Scientist: Our target is a DUF465 domain-containing protein from Phyllobacteriaceae. The site is a mostly helical surface mixing hydrophobic and charged side chains, and the binder is an 80-residue miniprotein.

Target: MSDQEQAEIRLAVARLKQEHADFDAAINAMIQVGCDQLRIQRMKKKKLIIKDKLQELEDKVIPDIIA

Starting binder: SDQEMLDVLLEAAVEVGRPDLIPLVRSMAKRQLSPAGRRRTARLMRSLYERVKAMPPSRPNNGELQRLFLEAAAEVASAQ

Predicted complex (target, then binder):
Amino acid sequence: MSDQEQAEIRLAVARLKQEHADFDAAINAMIQVGCDQLRIQRMKKKKLIIKDKLQELEDKVIPDIIA
Amino acid sequence: SDQEMLDVLLEAAVEVGRPDLIPLVRSMAKRQLSPAGRRRTARLMRSLYERVKAMPPSRPNNGELQRLFLEAAAEVASAQ
Repeated sequence: MSDQEQAEIRLAVARLKQEHADFDAAINAMIQVGCDQLRIQRMKKKKLIIKDKLQELEDKVIPDIIA
Repeated sequence: SDQEMLDVLLEAAVEVGRPDLIPLVRSMAKRQLSPAGRRRTARLMRSLYERVKAMPPSRPNNGELQRLFLEAAAEVASAQ
């Protein structure tokens, strides 16, 4: 896998990590304000889908252990 | 829908005094909404800015809410 492909994968991983954190914060806020359970479950499903994509891409990342 | 969820979070920012929800909605709107949805979100942010501006200045987080709504509305509107 080329260095350019690794850089693109690492960028996608960073974006998915942020998206996952955003959905997590949104779900916690929805719980706090007493949003109905159906809406909360829909967001949890979206968060799970993001997590699955993140895990798939993370398996393709070559660790940058040694500079 | 994603639009409906983000509207709930924006209203909650004012209702329960959580200004931190405004940057969250800004980030999610840019990522999750169509250009039309982002324009709608920006319009709601400006409306909430006016609502907070009309509230007593002593209300918790009043200044921070005003600043964040203005900044977020401009950013979300420009993300087309």

How do they meet?

Colleague: All the structures and outcomes here are computed, not measured. On the binder's first helix, Asp2 and Glu4 form salt bridges with target Lys46 and Arg39, while Met5, Leu9 and Val16 meet hydrophobic residues. Its second helix lies against the target from Glu19 to Ala29.

Scientist: What does R18T+M28A do?

Colleague: It is expected to hurt badly, leaving no reliable binding pose. The binder's loop residue Arg18 hydrogen-bonds to target Gln32, and its Met28 covers target Asp22 and Phe23. Both replacements are shorter and may fail to reach.

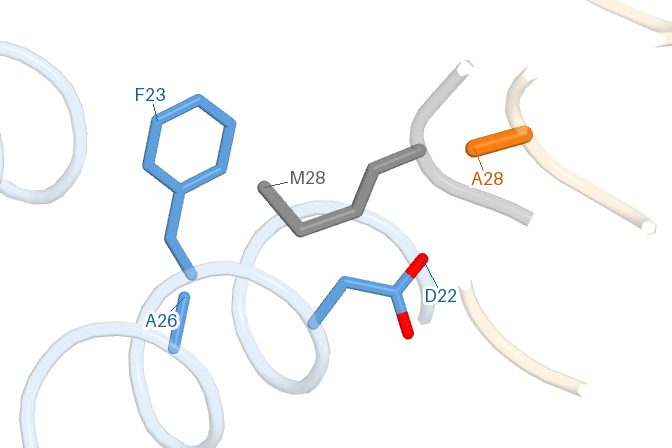
M28A beside target Asp22, Phe23 and Ala26, with the old side chain gray, the new one orange and target residues blue. In every panel, a dashed line is a polar contact in that particular model; the discussion ignores those that don't recur across predictions.

Scientist: And M28I+L70R?

Colleague: That mutant is predicted to be deleterious. Binder Ile28 keeps target Asp22 but loses Phe23, perhaps because isoleucine reaches less far than methionine. Position 70, on the fourth helix, has no lasting target contact either way, though an indirect effect is possible.

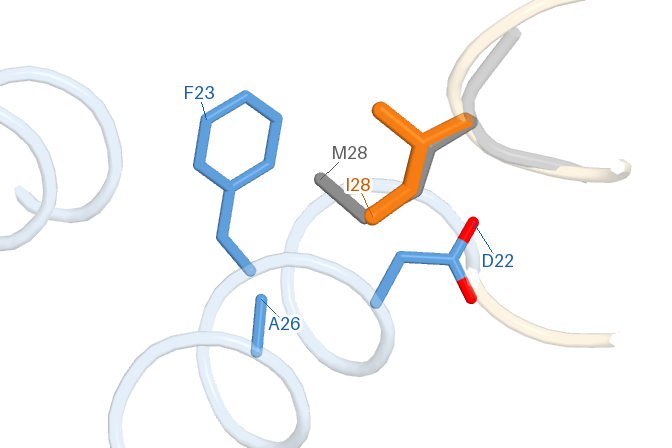
M28I with target Asp22, Phe23 and Ala26.

Scientist: What about D2F+V8I?

Colleague: This is expected to help, and becomes the best design so far. Binder position 2 trades its salt bridge with target Lys46 for packing against Asp22 and Phe23, plausibly a good match of aromatic rings. Binder Val8 only grazes target Val33 and Arg39, whereas the larger isoleucine rests on Cys35 and Arg39. Either replacement, or both, could supply the gain.

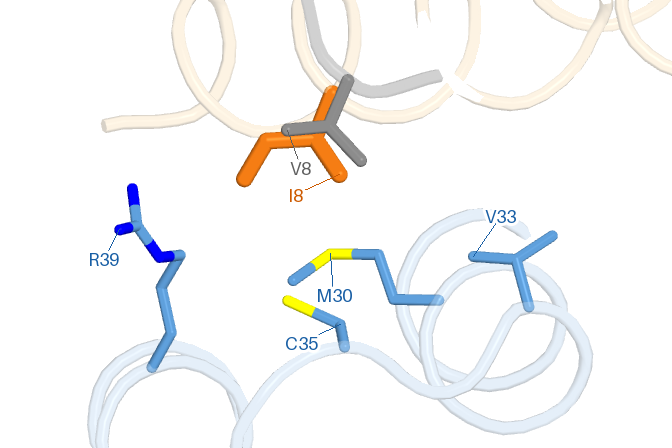
V8I among target Met30, Val33, Cys35 and Arg39.

Scientist: Suppose we add M5W+V16L.

Colleague: The pair is predicted to be strongly deleterious. Binder Met5 sits among target Phe23, Ala26, Met30 and Met43; tryptophan loses Ala26 and picks up Arg42. Binder Leu16 meets target Gln32 and Val33, where valine only brushes Val33. The binder shifts, suggesting that the added bulk fits poorly.

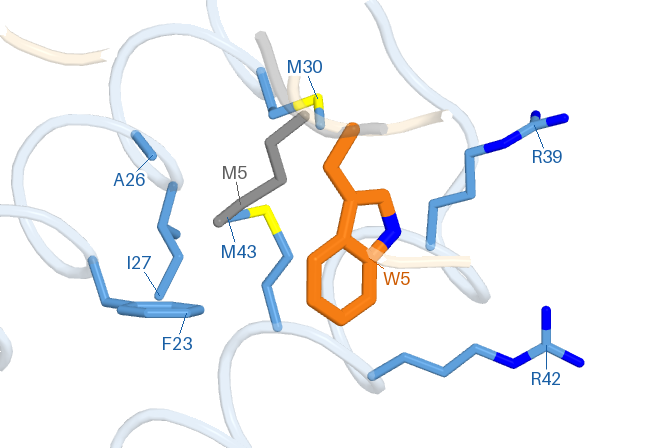
M5W amid target Phe23, Ala26, Met30, Arg42 and Met43.

Scientist: How does S1H+L9K fare?

Colleague: It is expected to hurt severely, and no convincing complex emerges. Binder Ser1 only skims target Met43 and Lys46, but binder Leu9 covers target Ala26, Ala29 and Met30. Burying a lysine's charge in that nonpolar patch is probably costly.

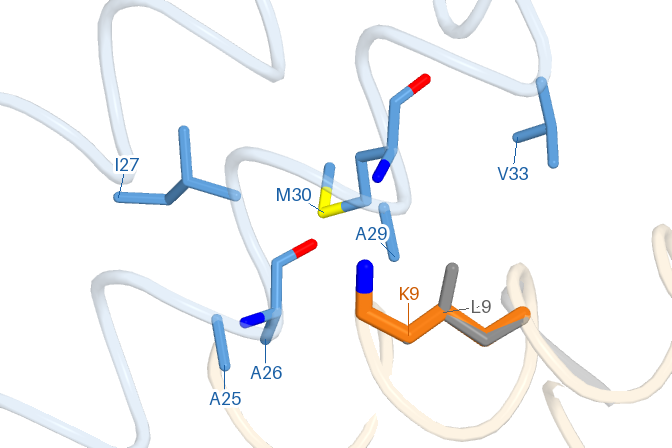
L9K laid onto the earlier pose, near target Ala26, Ala29 and Met30.

Scientist: And M28I+L44R?

Colleague: This mutant is predicted to be strongly beneficial, so both replacements join the best design so far. Binder Ile28 keeps target Asp22 and gives up Ala26, while position 44, on the third helix, has no steady partner on the target before or after. Elsewhere, binder Phe2 gains target Glu19, and binder Glu4 gains target Met43. These small changes don't readily explain so large a gain. M28I also appears in a losing mutant on the starting design, so it cannot simply take the credit.

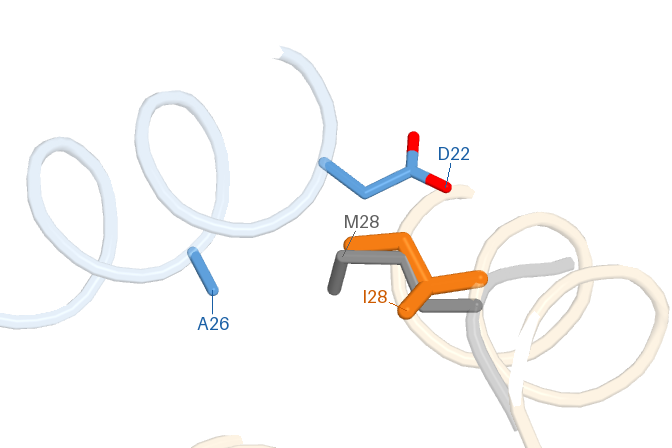
M28I next to target Asp22 and Ala26.

Scientist: From there, what does F2L+R31M do?

Colleague: It is expected to hurt considerably. Binder Phe2 spans target Glu19, Asp22 and Phe23, whereas leucine touches Phe23 and Lys46. On the second helix, binder Arg31 lies against target Gln18 and forms a salt bridge with Asp22. Methionine cannot pair with that charge and rests on Glu19 instead. New packing by binder Leu24 apparently doesn't compensate.

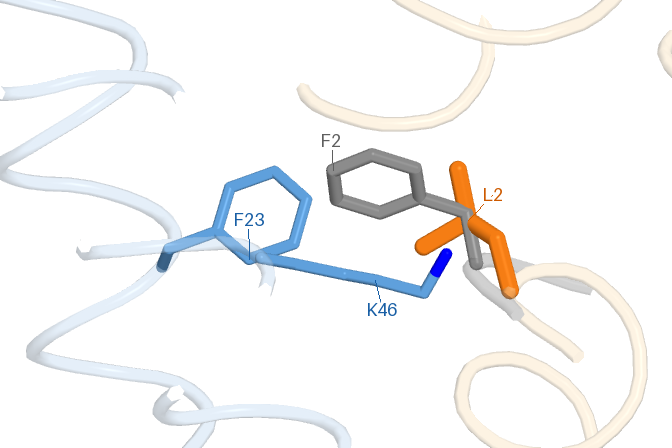
F2L near target Phe23 and Lys46, with the old binder laid onto the new pose.

Scientist: What of F2I+E4L?

Colleague: The prediction is deleterious. Binder Ile2 retains only target Phe23. Binder Glu4 pairs with target Arg39 and leans on Met43, but uncharged leucine hardly reaches Arg39. Lost packing and lost charge pairing may both matter.

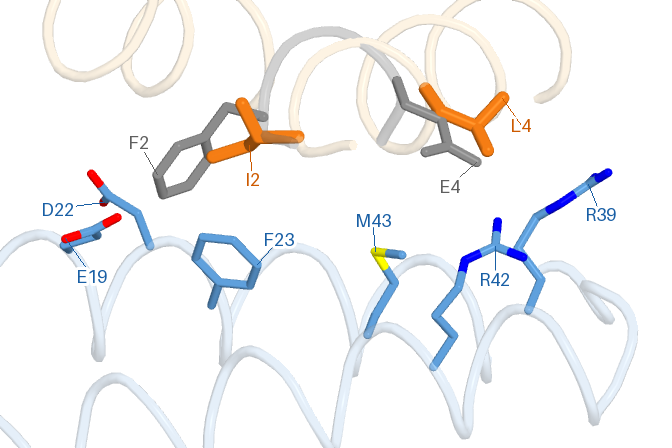
F2I+E4L with target Glu19, Asp22, Phe23, Arg39 and Met43.

Scientist: And F2R+L9W?

Colleague: That is expected to hurt greatly, with no dependable pose. Arginine removes the binder's ring beside target Phe23, and tryptophan may be too large for leucine's place against target Ala26, Ala29 and Met30.

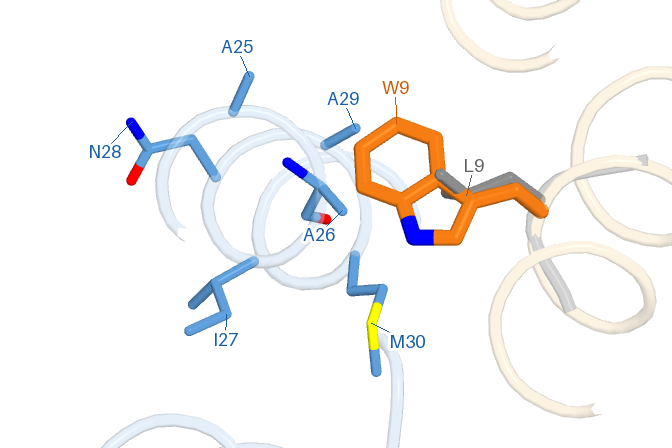
L9W laid onto the earlier pose, by target Ala26, Ala29 and Met30.

Scientist: How about F2K+R31K?

Colleague: It is predicted to be highly deleterious, and the binder's placement becomes uncertain. Lysines might seem suited to the target's acidic Glu19 and Asp22. But lysine has neither the flat face of binder Phe2 nor the forked, charged tip that binder Arg31 offers target Asp22, so charge alone seems insufficient.

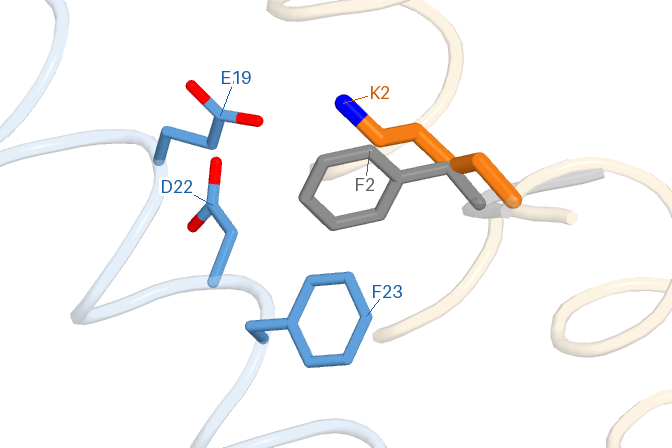
F2K laid onto the earlier pose, facing target Glu19, Asp22 and Phe23.

Scientist: What happens with F2L+Q32A?

Colleague: The pair is expected to hurt badly; no trustworthy arrangement is found. Binder Gln32 lies against target Glu19 and Asp22 and hydrogen-bonds to the latter, which alanine's side chain cannot do. With leucine replacing the broader binder Phe2, both replacements probably weaken the hold on the same acidic patch.

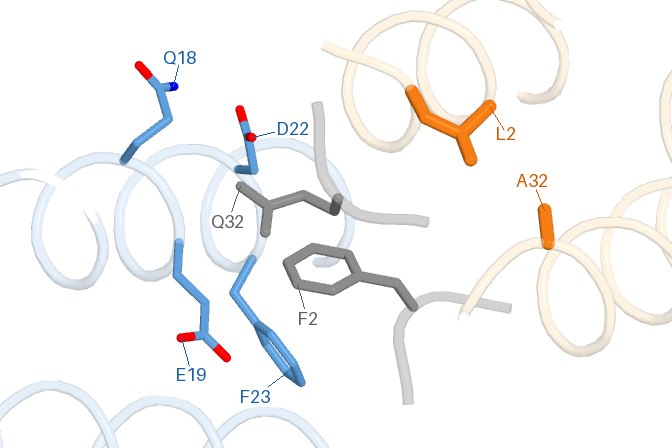
F2L+Q32A laid onto the earlier pose, with target Gln18, Glu19, Asp22 and Phe23.

Scientist: And I8L+L9F?

Colleague: This is predicted to be strongly deleterious. Binder Leu8 keeps target Cys35 but loses Arg39, and binder Glu4 slips off target Met43. Binder Phe9 meets the same residues as the leucine it replaces. Side-chain shape may matter here, but the contacts hardly account for the size of the drop.

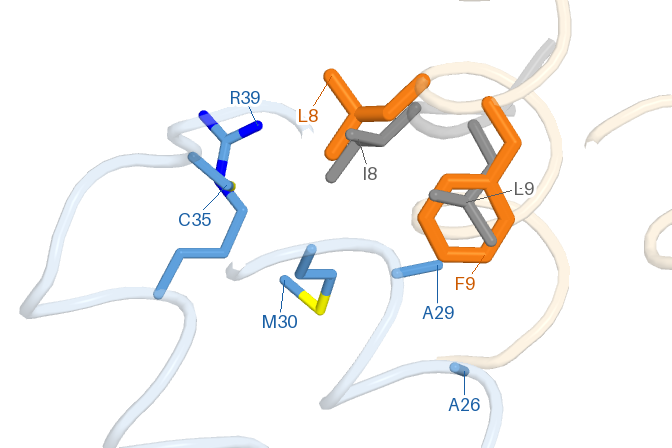
I8L+L9F against target Ala26, Ala29, Met30, Cys35 and Arg39.

Scientist: What does F2R+R18M give?

Colleague: A mutant expected to hurt a great deal. Binder Arg2 gains a salt bridge with target Asp22 but leaves Phe23. Binder Met18 rests on target Val33, replacing arginine's hydrogen bond to target Gln32. The binder moves, its Glu4 switching from target Arg39 to Lys46, so the new salt bridges seem not to repay what is lost.

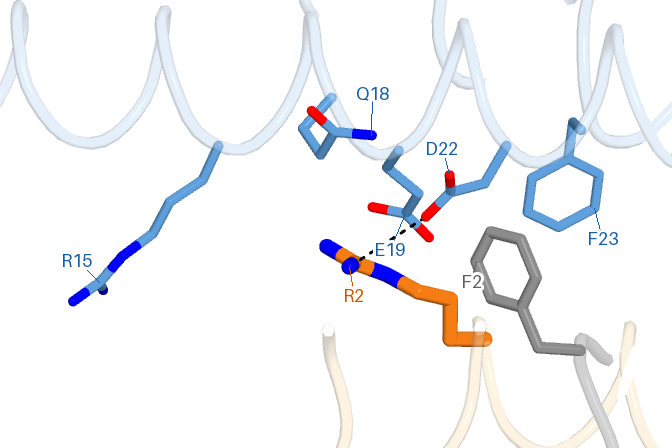
F2R near target Glu19, Asp22 and Phe23.

Scientist: And D7E+G63E?

Colleague: That is predicted to be neutral, and it isn't carried forward. Neither binder position, on the first and fourth helices, engages the target steadily before or after, which may explain the tolerance.

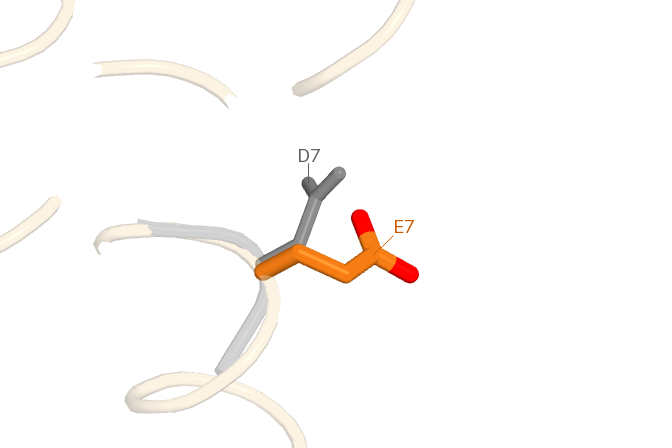
D7E, with no target residue close enough to draw.

Scientist: How does L9V+R18P do?

Colleague: It is expected to hurt substantially. Where binder Leu9 sits firmly on target Ala26, Ala29 and Met30, the shorter valine just grazes Ala26, Met30 and Met43. Binder Pro18 touches target Val33 but lacks the hydrogen bond to target Gln32. The pose shifts, possibly because both anchors loosen.

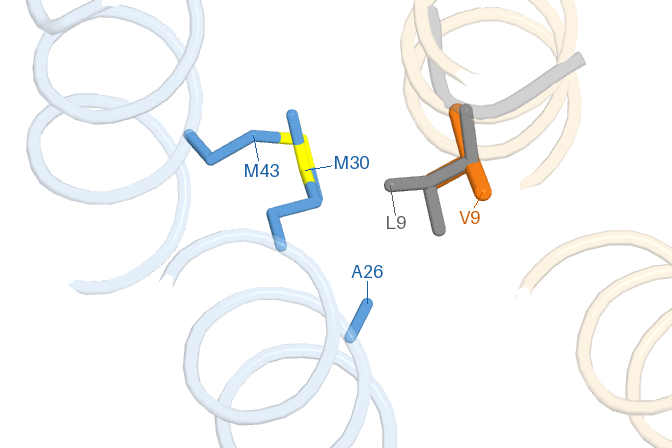
L9V near target Ala26, Met30 and Met43, with the old binder laid onto the new pose.

Scientist: What about L21M+R31T?

Colleague: The prediction is markedly deleterious. Binder Met21 settles on target Ala29, which leucine only brushes. Binder Thr31 touches target Glu19, abandoning arginine's contacts with Gln18 and Asp22. The binder repositions, its Phe2 moving toward target Met43 and Lys46. Perhaps the lost salt bridge helps align the helices.

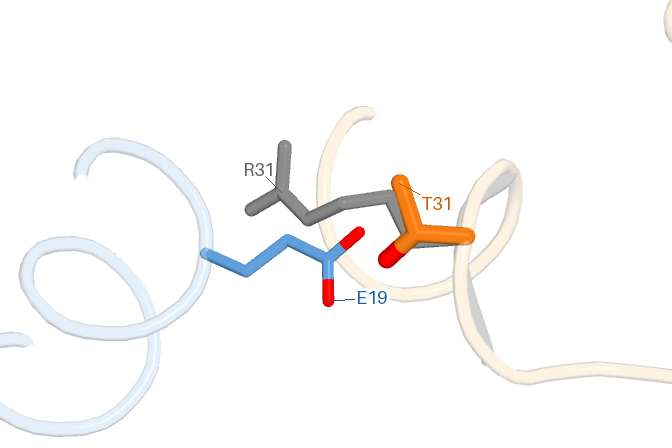
R31T beside target Glu19, with the old binder laid onto the new pose.

Scientist: And R18F+I28Q?

Colleague: Together they are expected to hurt severely, giving no credible pose. Phenylalanine cannot make binder Arg18's hydrogen bond to target Gln32, and flexible, polar glutamine may pack against target Asp22 less well than binder Ile28.

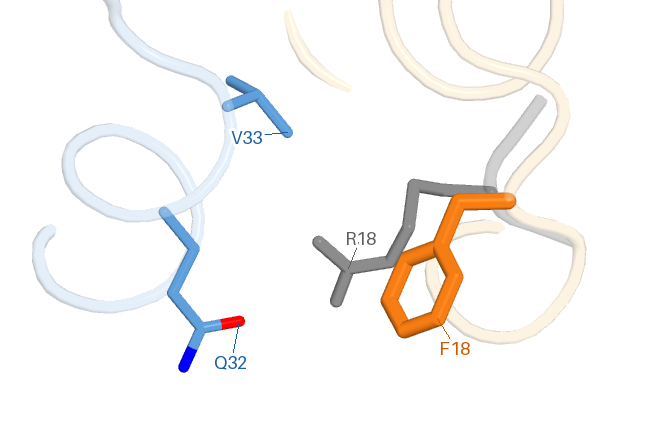
R18F laid onto the earlier pose, by target Gln32 and Val33.

Scientist: What does F2D+A12E do?

Colleague: It is predicted to be very deleterious, with no well-defined complex. Binder Asp2 would put a negative charge where the ring meets target Glu19 and Asp22, though the starting design accommodates aspartate by pairing it with target Lys46. Glutamate may also be too large and polar for binder Ala12's place against target Val33.

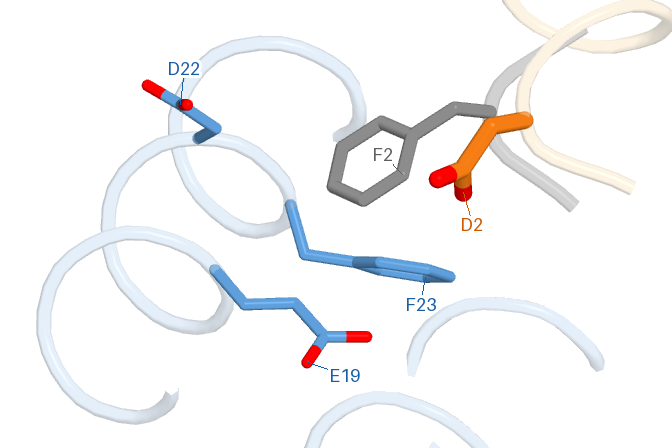
F2D laid onto the earlier pose, near target Glu19, Asp22 and Phe23.

Scientist: Which design is best overall?

Colleague: The one carrying D2F+V8I+M28I+L44R. It is predicted to be far better than the start, with a confidently modelled interface.

Final binder: SFQEMLDILLEAAVEVGRPDLIPLVRSIAKRQLSPAGRRRTARRMRSLYERVKAMPPSRPNNGELQRLFLEAAAEVASAQ

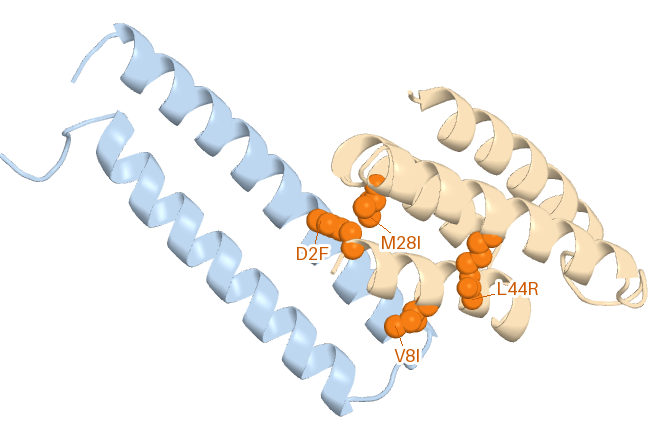
The whole final complex, with the target pale blue, the binder pale orange and side chains that differ from the start as orange spheres.

Scientist: So what does this target want from a binder?

Colleague: The replacements come in pairs, so single-position preferences are inferences. The predictions favor a closely fitted hydrophobic face on the binder's first helix: aromatic Phe2 against target Glu19, Asp22 and Phe23; flexible Met5 and medium-sized Leu9 around target Ala26 and Met30; branched Ile8 by target Cys35 and Arg39; and small Ala12 at target Val33.

Around that face they favor polar partners: binder Glu4 for target Arg39, binder Arg18 for target Gln32, and binder Arg31 and Gln32 for target Asp22, with binder Ile28 packed alongside. The role of binder Arg44 remains unexplained. They disfavor losing the ring at binder position 2, adding bulk at 5, changing size or adding charge at 9, and trading those polar links for extra hydrophobic contact.